A surface that mixes acidic side chains, nonpolar side chains and bare glycine backbone poses an awkward chemical problem: a binder has to cover the greasy parts while compensating any polar group it cuts off from water. The target here, subunit IIB of a bacterial PTS glucose/sucrose transporter, presents such a surface on its helices and neighbouring loops. The binder is a nanobody of 113 residues. Every structure and outcome described here is a prediction, and none rests on a binding measurement.

Target sequence: MEENAPYVLEALGGAENIVSVDACITRLRVEVKDTSKVQKTRFKELGAVGVMEVGKGIQVIYGAKADAYKQQINKILGR

Starting nanobody: QVQLQESGGGLVQPGGSLRLSCAASGTDSSIYSMGWYRQAPGKERELVASIFLTGRIEYAESVEGRFTISRDNVKNTLYLQMNSLKPEDTAMYYCRDDLRGSWGQGTQVTVSS

The two are predicted to dock like this:
């Protein structure tokens, strides 16, 4: 279990800000409603290598842990 | 899923104190980022105090120095200590799980002589 998953969800603006959560090989890919609610500077202290914003998409680079974060965030969201 | 229940509201004189509680229950009763909100008749619901997962706390200017938010992660309970109450603090007070977007039912606080 990735213990930072609730903190990552908080930094993304919480459940009301989340449209979708997906993962590539190394990246957690999140579409959000309002990018201004995303605390982009927090992801490094939460173990991310980096973060990128493209439109409403937020990509958080977690390497091999990306899929685990996807699963745990979706569990917290009940999805 | 979390369910939130507020308690501790009531009628109090100006200058008095009340302590609100918000108990979390349900299949996932963990508390995360939490907030207290209030809504007076005819007004929009407003933030009163927030406590984030990091432990950071924010207060509305109108209550800073008078209200204290806290939480007990063993009991999964959020608190609001309200001191030096004023008539303008009269409102329905709501607990919210800001991470998951869940609301409590509210507890009425009335400050009147």
């Amino acid at each position: 279990m990735e213990e930072n998953a609730p903190y990552v969800l908080e930094a993304l603006g919480g459940a009301e800000n989340i449209v979708s959560v997906d993962a590539c090989i190394t990246r957690l890919r999140v579409e959000v409603k309002d990018t201004s609610k995303v605390q982009k500077t927090r992801f490094k202290e939460l173990g991310a290598v980096g973060v990128m914003e493209v439109g409403k998409g937020i990509q958080v680079i977690y390497g091999a842990k990306a899929d685990a974060y996807k699963q745990q965030i979706n569990k917290i969201l009940g999805r | 899923q979390v369910q939130l229940q507020e308690s501790g509201g009531g009628l109090v004189q100006p200058g008095g104190s009340l302590r609100l509680s918000c108990a979390a229950s349900g299949t996932d009763s963990s508390i995360y980022s939490m907030g207290w909100y209030r809504q007076a008749p005819g007004k929009e619901r407003e933030l009163v105090a927030s406590i984030f997962l990091t432990g950071r706390i924010e207060y509305a200017e109108s209550v800073e120095g008078r209200f204290t938010i806290s939480r007990d992660n063993v009991k999964n309970t959020l608190y609001l200590q309200m001191n030096s109450l004023k008539p303008e603090d009269t409102a329905m007070y709501y607990c919210r799980d800001d991470l998951r977007g869940s609301w409590g039912q509210g507890t009425q606080v009335t400050v009147s002589s």

Residues are numbered sequentially along each chain, not by an antibody scheme. On the target, the site comprises Pro6, Tyr7, Leu9, Glu10, Ala15, Glu16, Ile76 and Leu77 in helices, with Gly13, Gly14 and Gln39 in loops. The starting nanobody cannot be placed on the target with any confidence. Each variant is made from the best design so far and compared with it.

The first variant combines Phe52→Arg and Leu53→Ile in the nanobody's CDR2 with Asp98→Leu in CDR3, and it is expected to be a stronger binder than the start. A defined pose appears, in which Arg52 forms a salt bridge with the target's Glu10 and Ile53 rests against the target's Pro6, Tyr7 and Glu10. Leu98 makes no lasting contact. Adding a positive charge and removing a negative one plausibly suits an acidic site, but the swaps arrive together, so none can be credited alone. All three are carried forward.

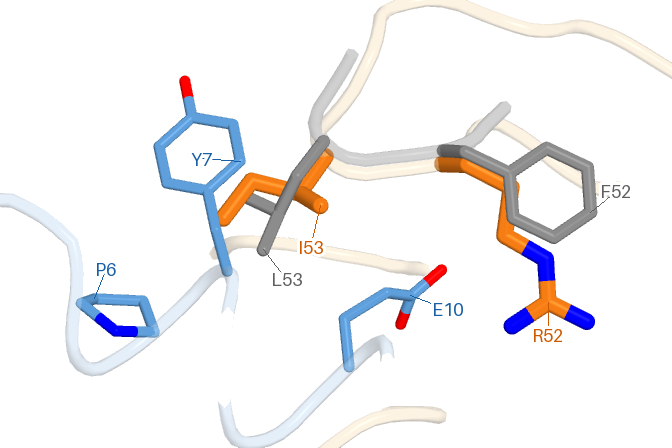
Leu53→Ile and Phe52→Arg are shown beside the target's Pro6, Tyr7 and Glu10, with old side chains in gray, new ones in orange and target residues in blue. These views use one predicted model apiece and draw its polar contacts as dashes; only those that persist from model to model count as bonds in the text.

With Ser33→Thr in CDR1, the nanobody is expected to be a much weaker binder. Ser33 forms a hydrogen bond with the target's Glu10, whereas the threonine variant has no reliable pose at all. Threonine keeps the hydroxyl, so its added methyl group may be an awkward fit here, although there are no new contacts against which to check that idea. Serine stays.

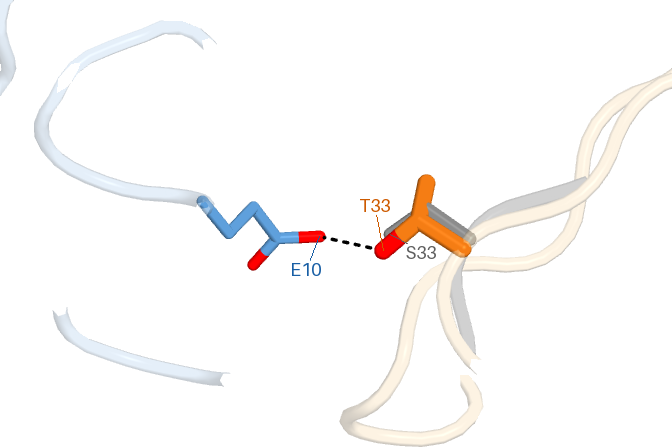
Ser33→Thr is shown with the target's Glu10.

Ser33→Trp, at the same position, gives what is expected to be a stronger binder. The serine's hydrogen bond is replaced by an indole ring lying against the target's Glu10 and Gly13. Glycine has no side chain, so it probably leaves room for a broad, flat ring to approach the backbone.

Other binder residues adjust as well. Arg52 now packs against Glu10, Ile53 gains a backbone hydrogen bond to that same glutamate, and Leu99 settles on the target's Ile76, while Arg100 loses its hydrogen bond to the Ile76 backbone. The benefit may come from this wider reseating as much as from the ring itself. The Trp33 variant becomes the best design so far.

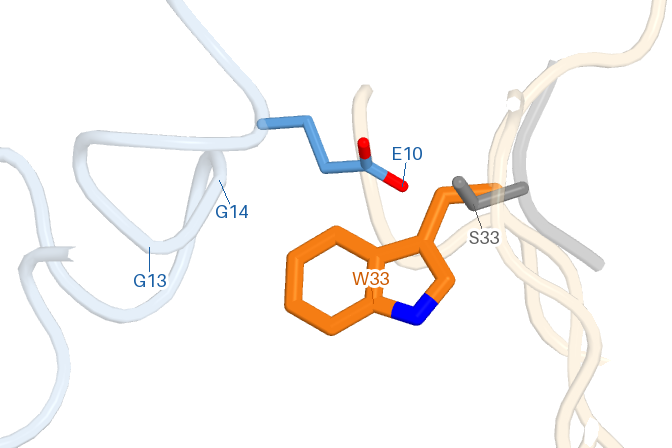
Ser33→Trp is shown with the target's Glu10, Gly13 and Gly14.

The CDR2 swap Thr54→Asp is expected to make a far weaker binder. Thr54 only grazes the target's Tyr7 and Arg42, yet with aspartate there the nanobody no longer finds a dependable pose. Although Arg42 might look like a partner for a carboxylate, the likelier reading is that a negative charge is costly so close to an acidic patch. The swap is dropped.

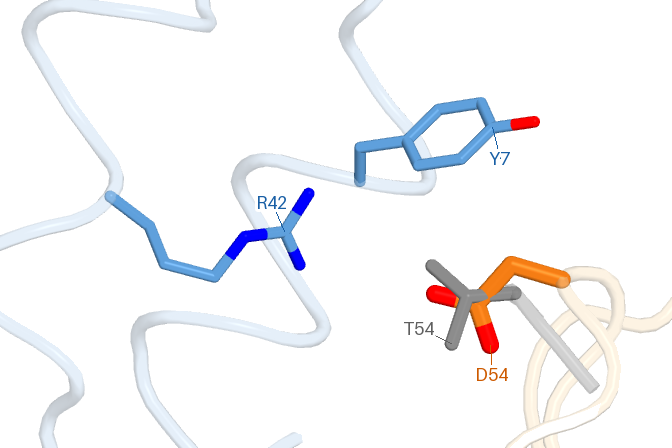
Thr54→Asp is laid onto the earlier design's pose, next to the target's Tyr7 and Arg42.

A variant carrying Arg52→Asn and Thr54→Val in CDR2, plus Arg96→Ala in CDR3, is expected to be a much weaker binder. Arg52 packs against the target's Glu10 and pairs with its charge, while the shorter, neutral asparagine hardly reaches it. Arg96 has a salt bridge with the target's Glu16, and alanine holds no contact in its place. Val54 stays marginal, just brushing the target's Tyr7. Leaving both glutamates without their arginines is the most natural explanation, though the cost cannot be divided among the swaps. None is kept.

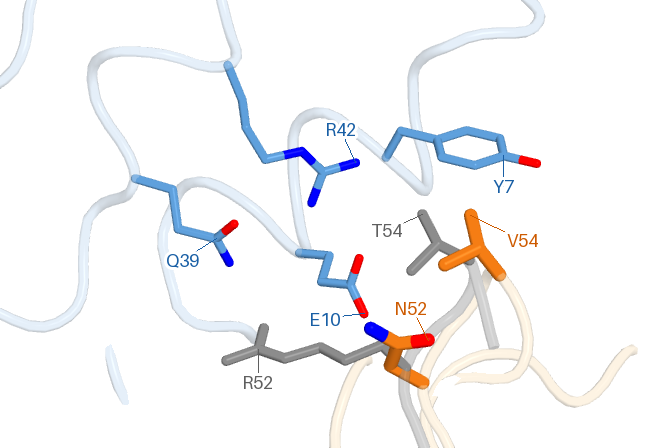
Arg52→Asn and Thr54→Val are shown with the target's Tyr7, Glu10, Gln39 and Arg42.

When Tyr32→Trp in CDR1 joins Arg52→Phe and Ile53→Leu, the result is expected to be a far weaker binder. Trp32 keeps the tyrosine's contact with the target's Pro6 and also reaches its Ile76. Leu53 reproduces the packing and the backbone hydrogen bond of isoleucine. Phe52 still lies against the target's Glu10 but cannot form a salt bridge. That missing charge pair is the visible loss and a reasonable suspect, and the added nonpolar contact does not rescue the combination. The best design so far is unchanged.

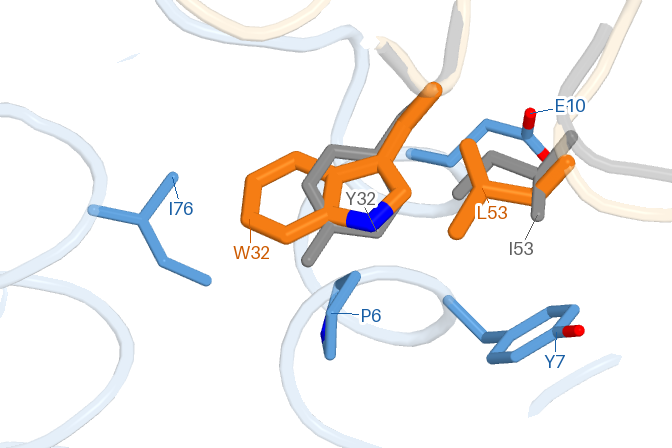
Ile53→Leu and Tyr32→Trp are shown with the target's Pro6, Tyr7, Glu10 and Ile76.

Trp33→Tyr, Arg52→Phe and Leu98→Lys together are expected to yield a much weaker binder. The smaller ring of Tyr33 stays on the target's Glu10 but no longer covers Gly13, and Phe52 again offers Glu10 packing without a charge. In CDR3, where Leu98 only skims the target's Gly14 and Ala15, Lys98 forms a backbone-to-backbone hydrogen bond with Ala15, a bond that does not use the lysine's amine. The losses around Glu10 seem to outweigh it, and the variant is set aside.

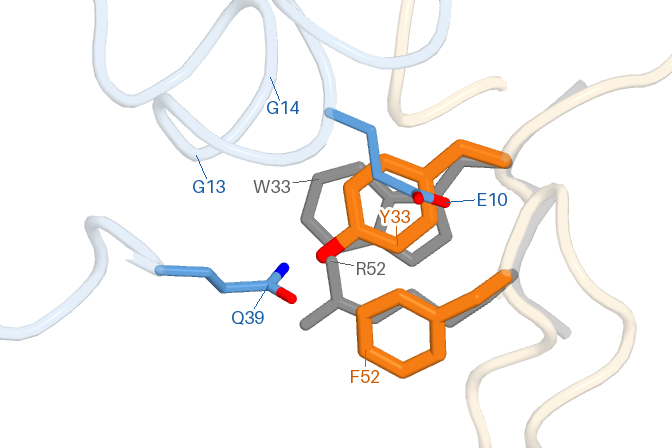
Trp33→Tyr and Arg52→Phe are shown with the target's Glu10, Gly13, Gly14 and Gln39.

After the single CDR3 swap Arg100→Ile, the design is expected to be a far weaker binder. The local contacts do not explain this, since both side chains only brush the target's Ala15 and Ile76. The differences appear in other loops: the binder's Ile53 loses its packing on the target's Pro6 and Glu10 and its backbone hydrogen bond to Glu10, while the binder's Tyr32 picks up the target's Tyr7. Arg100 may help set the angle at which the nanobody sits, through its charge or through the shape of CDR3. It is retained.

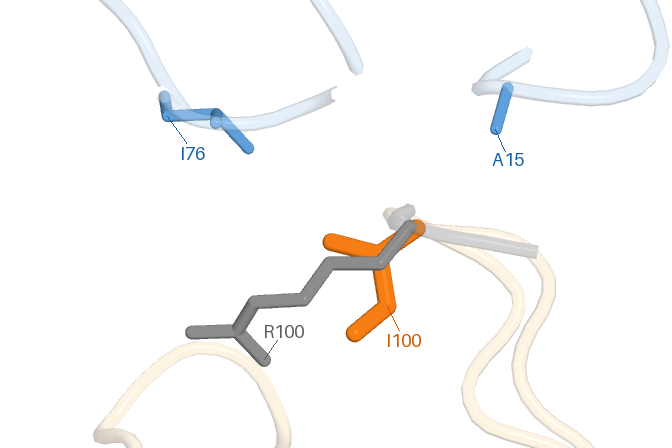
Arg100→Ile is shown with the target's Ala15 and Ile76.

The Trp33→Lys variant is expected to be a much weaker binder. The ring that covers the target's Glu10 and Gly13 is gone, and no trustworthy pose remains. Lysine could in principle pair with the glutamate, but Arg52 already does so, and a flexible charged chain is presumably a poor substitute for a rigid, flat surface. Tryptophan keeps its place.

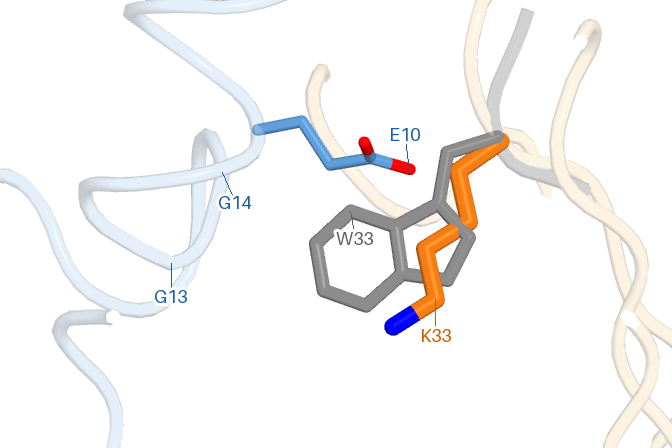
Trp33→Lys is laid onto the earlier design's pose, beside the target's Glu10, Gly13 and Gly14.

Combining Trp33→Thr, Ile53→Leu and Thr54→Asp is expected to produce a far weaker binder. Before the swaps, Trp33 and Ile53 between them cover the target's Pro6, Tyr7, Glu10 and Gly13, with Thr54 at the rim. Afterwards the nanobody cannot be positioned with confidence. Asp54 alone has already had that effect, so this result says little about the other two swaps, and none of the three is adopted.

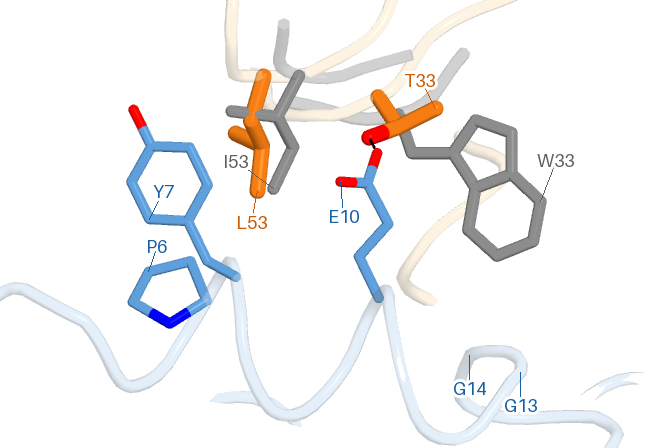
Ile53→Leu and Trp33→Thr are shown with the target's Pro6, Tyr7, Glu10, Gly13 and Gly14.

With Ile53→Tyr, the nanobody is expected to be a weaker binder. Isoleucine fits against the target's Pro6, Tyr7 and Glu10 and makes a backbone hydrogen bond to Glu10. Tyrosine keeps only the contact with Tyr7, on which the binder's Tyr32 now also packs. The long aromatic side chain probably cannot sit as close to the helix as a compact aliphatic one, which would also draw the backbone away from the glutamate. Isoleucine remains.

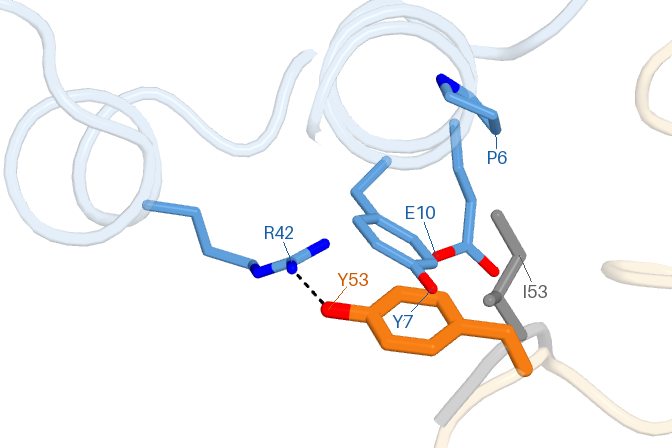
Ile53→Tyr is shown with the target's Pro6, Tyr7, Glu10 and Arg42.

Arg52→Gln, made alone, is expected to give a weaker binder. Glutamine is long enough to preserve the packing against the target's Glu10, but it is neutral and the salt bridge disappears. Because nothing else is swapped, this supports the inference that arginine contributes its charge as well as its reach. The design keeps Arg52.

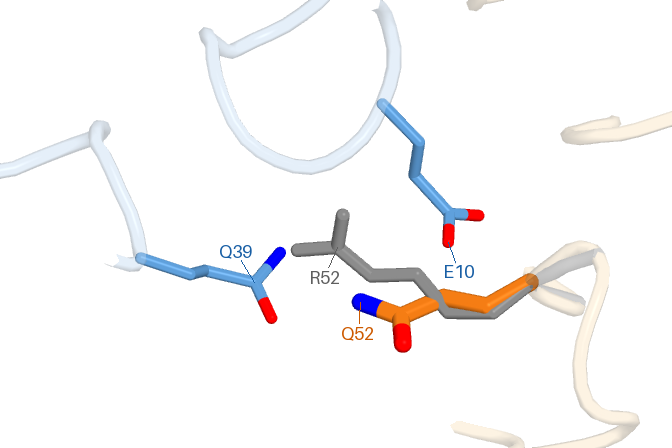
Arg52→Gln is shown with the target's Glu10 and Gln39.

In CDR1, Tyr32→Arg leads to what is expected to be a much weaker binder. The tyrosine lies against the target's Pro6, whereas arginine makes only glancing contact with Pro6 and Tyr7. Aromatic rings often pack well on proline, and this corner of the site appears to need such a surface more than another positive charge. The swap is not taken up.

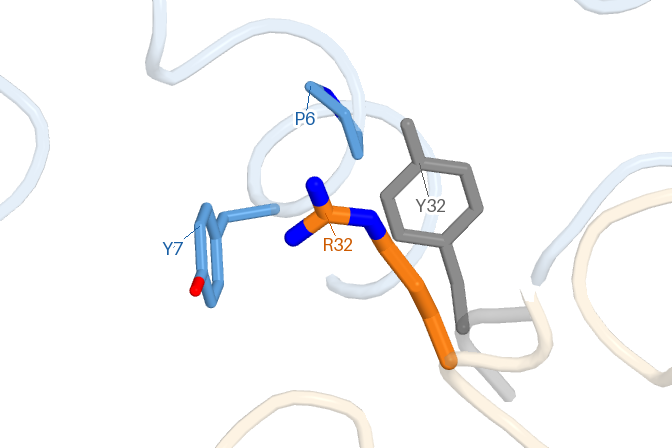
Tyr32→Arg is shown with the target's Pro6 and Tyr7.

The variant with Thr54→Ala is expected to be a stronger binder. Threonine's faint contacts with the target's Tyr7 and Arg42 vanish, and alanine makes no consistent contact of its own, so the contacts do not account for the gain. One possibility is that a small, neutral side chain at the rim lets CDR2 settle without crowding or partly burying a polar group, which would also fit the result with aspartate. Ala54 is carried forward in the new best design so far.

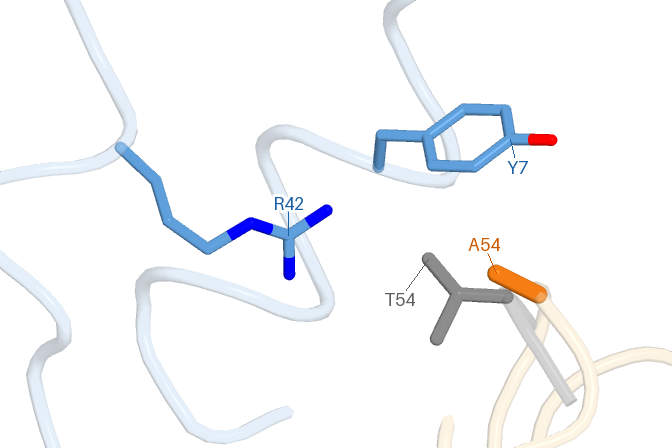
Thr54→Ala is shown with the target's Tyr7 and Arg42.

On that background, Arg52→Leu is expected to make the nanobody a much weaker binder. Like glutamine and phenylalanine, leucine still packs against the target's Glu10 but gives up the salt bridge. A purely nonpolar group may be especially costly here, because it screens the carboxylate from water and offers nothing in return, whereas glutamine is at least polar. Arginine is kept.

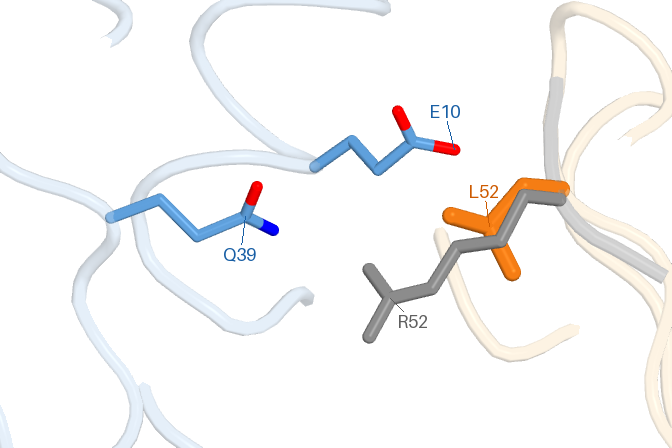
Arg52→Leu is shown with the target's Glu10 and Gln39.

With Trp33→Thr as its only swap, the design is expected to be a far weaker binder. Thr33 both touches the target's Glu10 and forms a hydrogen bond with it, but the contact with Gly13 is lost. So are the salt bridge from the binder's Arg52 to Glu10 and the packing of its Leu99 on the target's Ile76. This suggests that the large ring supports contacts in both CDR2 and CDR3, which a local hydrogen bond cannot replace. Trp33 stays.

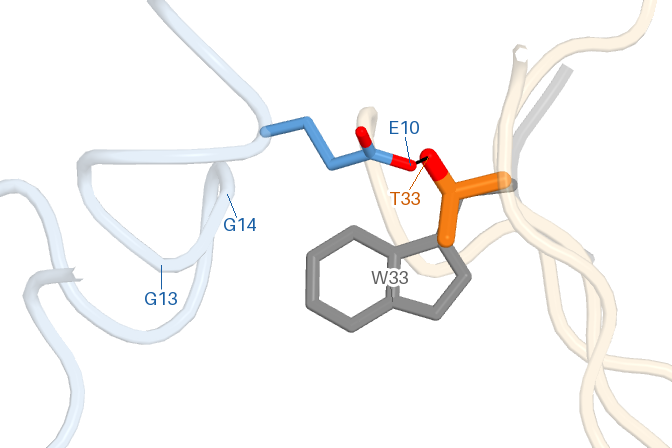
Trp33→Thr is shown with the target's Glu10, Gly13 and Gly14.

Ile31→Leu in CDR1 leaves a design expected to be about as strong a binder as before. Neither side chain is in steady contact with the target, so exchanging one isomer for the other presumably leaves the interface undisturbed. Ile31 is left in place.

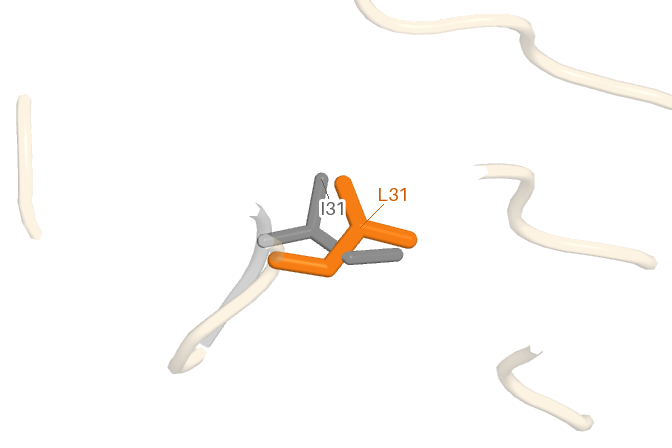
Ile31→Leu is shown alone, with no target residue close enough to be drawn.

The best design overall is the Thr54→Ala variant, which also carries Ser33→Trp, Phe52→Arg, Leu53→Ile and Asp98→Leu. It is expected to be a much stronger binder than the starting nanobody, and its interface is predicted with confidence.

Final nanobody: QVQLQESGGGLVQPGGSLRLSCAASGTDSSIYWMGWYRQAPGKERELVASIRIAGRIEYAESVEGRFTISRDNVKNTLYLQMNSLKPEDTAMYYCRDLLRGSWGQGTQVTVSS

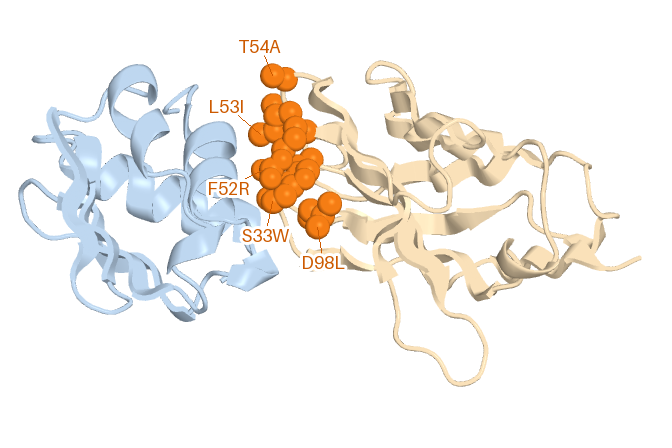
The whole final complex is shown with the target in pale blue, the binder in pale orange and the side chains that differ from the start as orange spheres.

For this target, the predictions favor a binder organized around the target's Glu10. At binder position 52 they favor arginine, which supplies both packing and an opposite charge. At 33 they favor tryptophan, whose broad ring spans Glu10 and Gly13. At 53 they favor a compact aliphatic side chain that fits against Pro6, Tyr7 and Glu10 and allows the backbone hydrogen bond. Isoleucine does this, and leucine can make the same contacts but is never judged alone.

Around that core, the binder's Tyr32 puts an aromatic face on the target's Pro6, and CDR3 covers the rest of the site. Arg96 pairs with the target's Glu16, Leu99 lies against its Pro6, Leu9, Glu10 and Ile76, and the backbones of Leu98 and Leu99 form hydrogen bonds with that of Ala15. These CDR3 roles are read from the modelled structure, since no single swap isolates them. At the rim, the predictions favor a small, neutral alanine at 54 and the retention of Arg100, despite how little either touches the target.

The changes to avoid, on the same predictions, are a neutral residue at 52, a smaller or more flexible one at 33, a bulky tyrosine at 53 and an acid at 54. Positive charge appears useful where it meets a glutamate directly, but it is predicted to weaken binding when it displaces the aromatic rings at 32 and 33.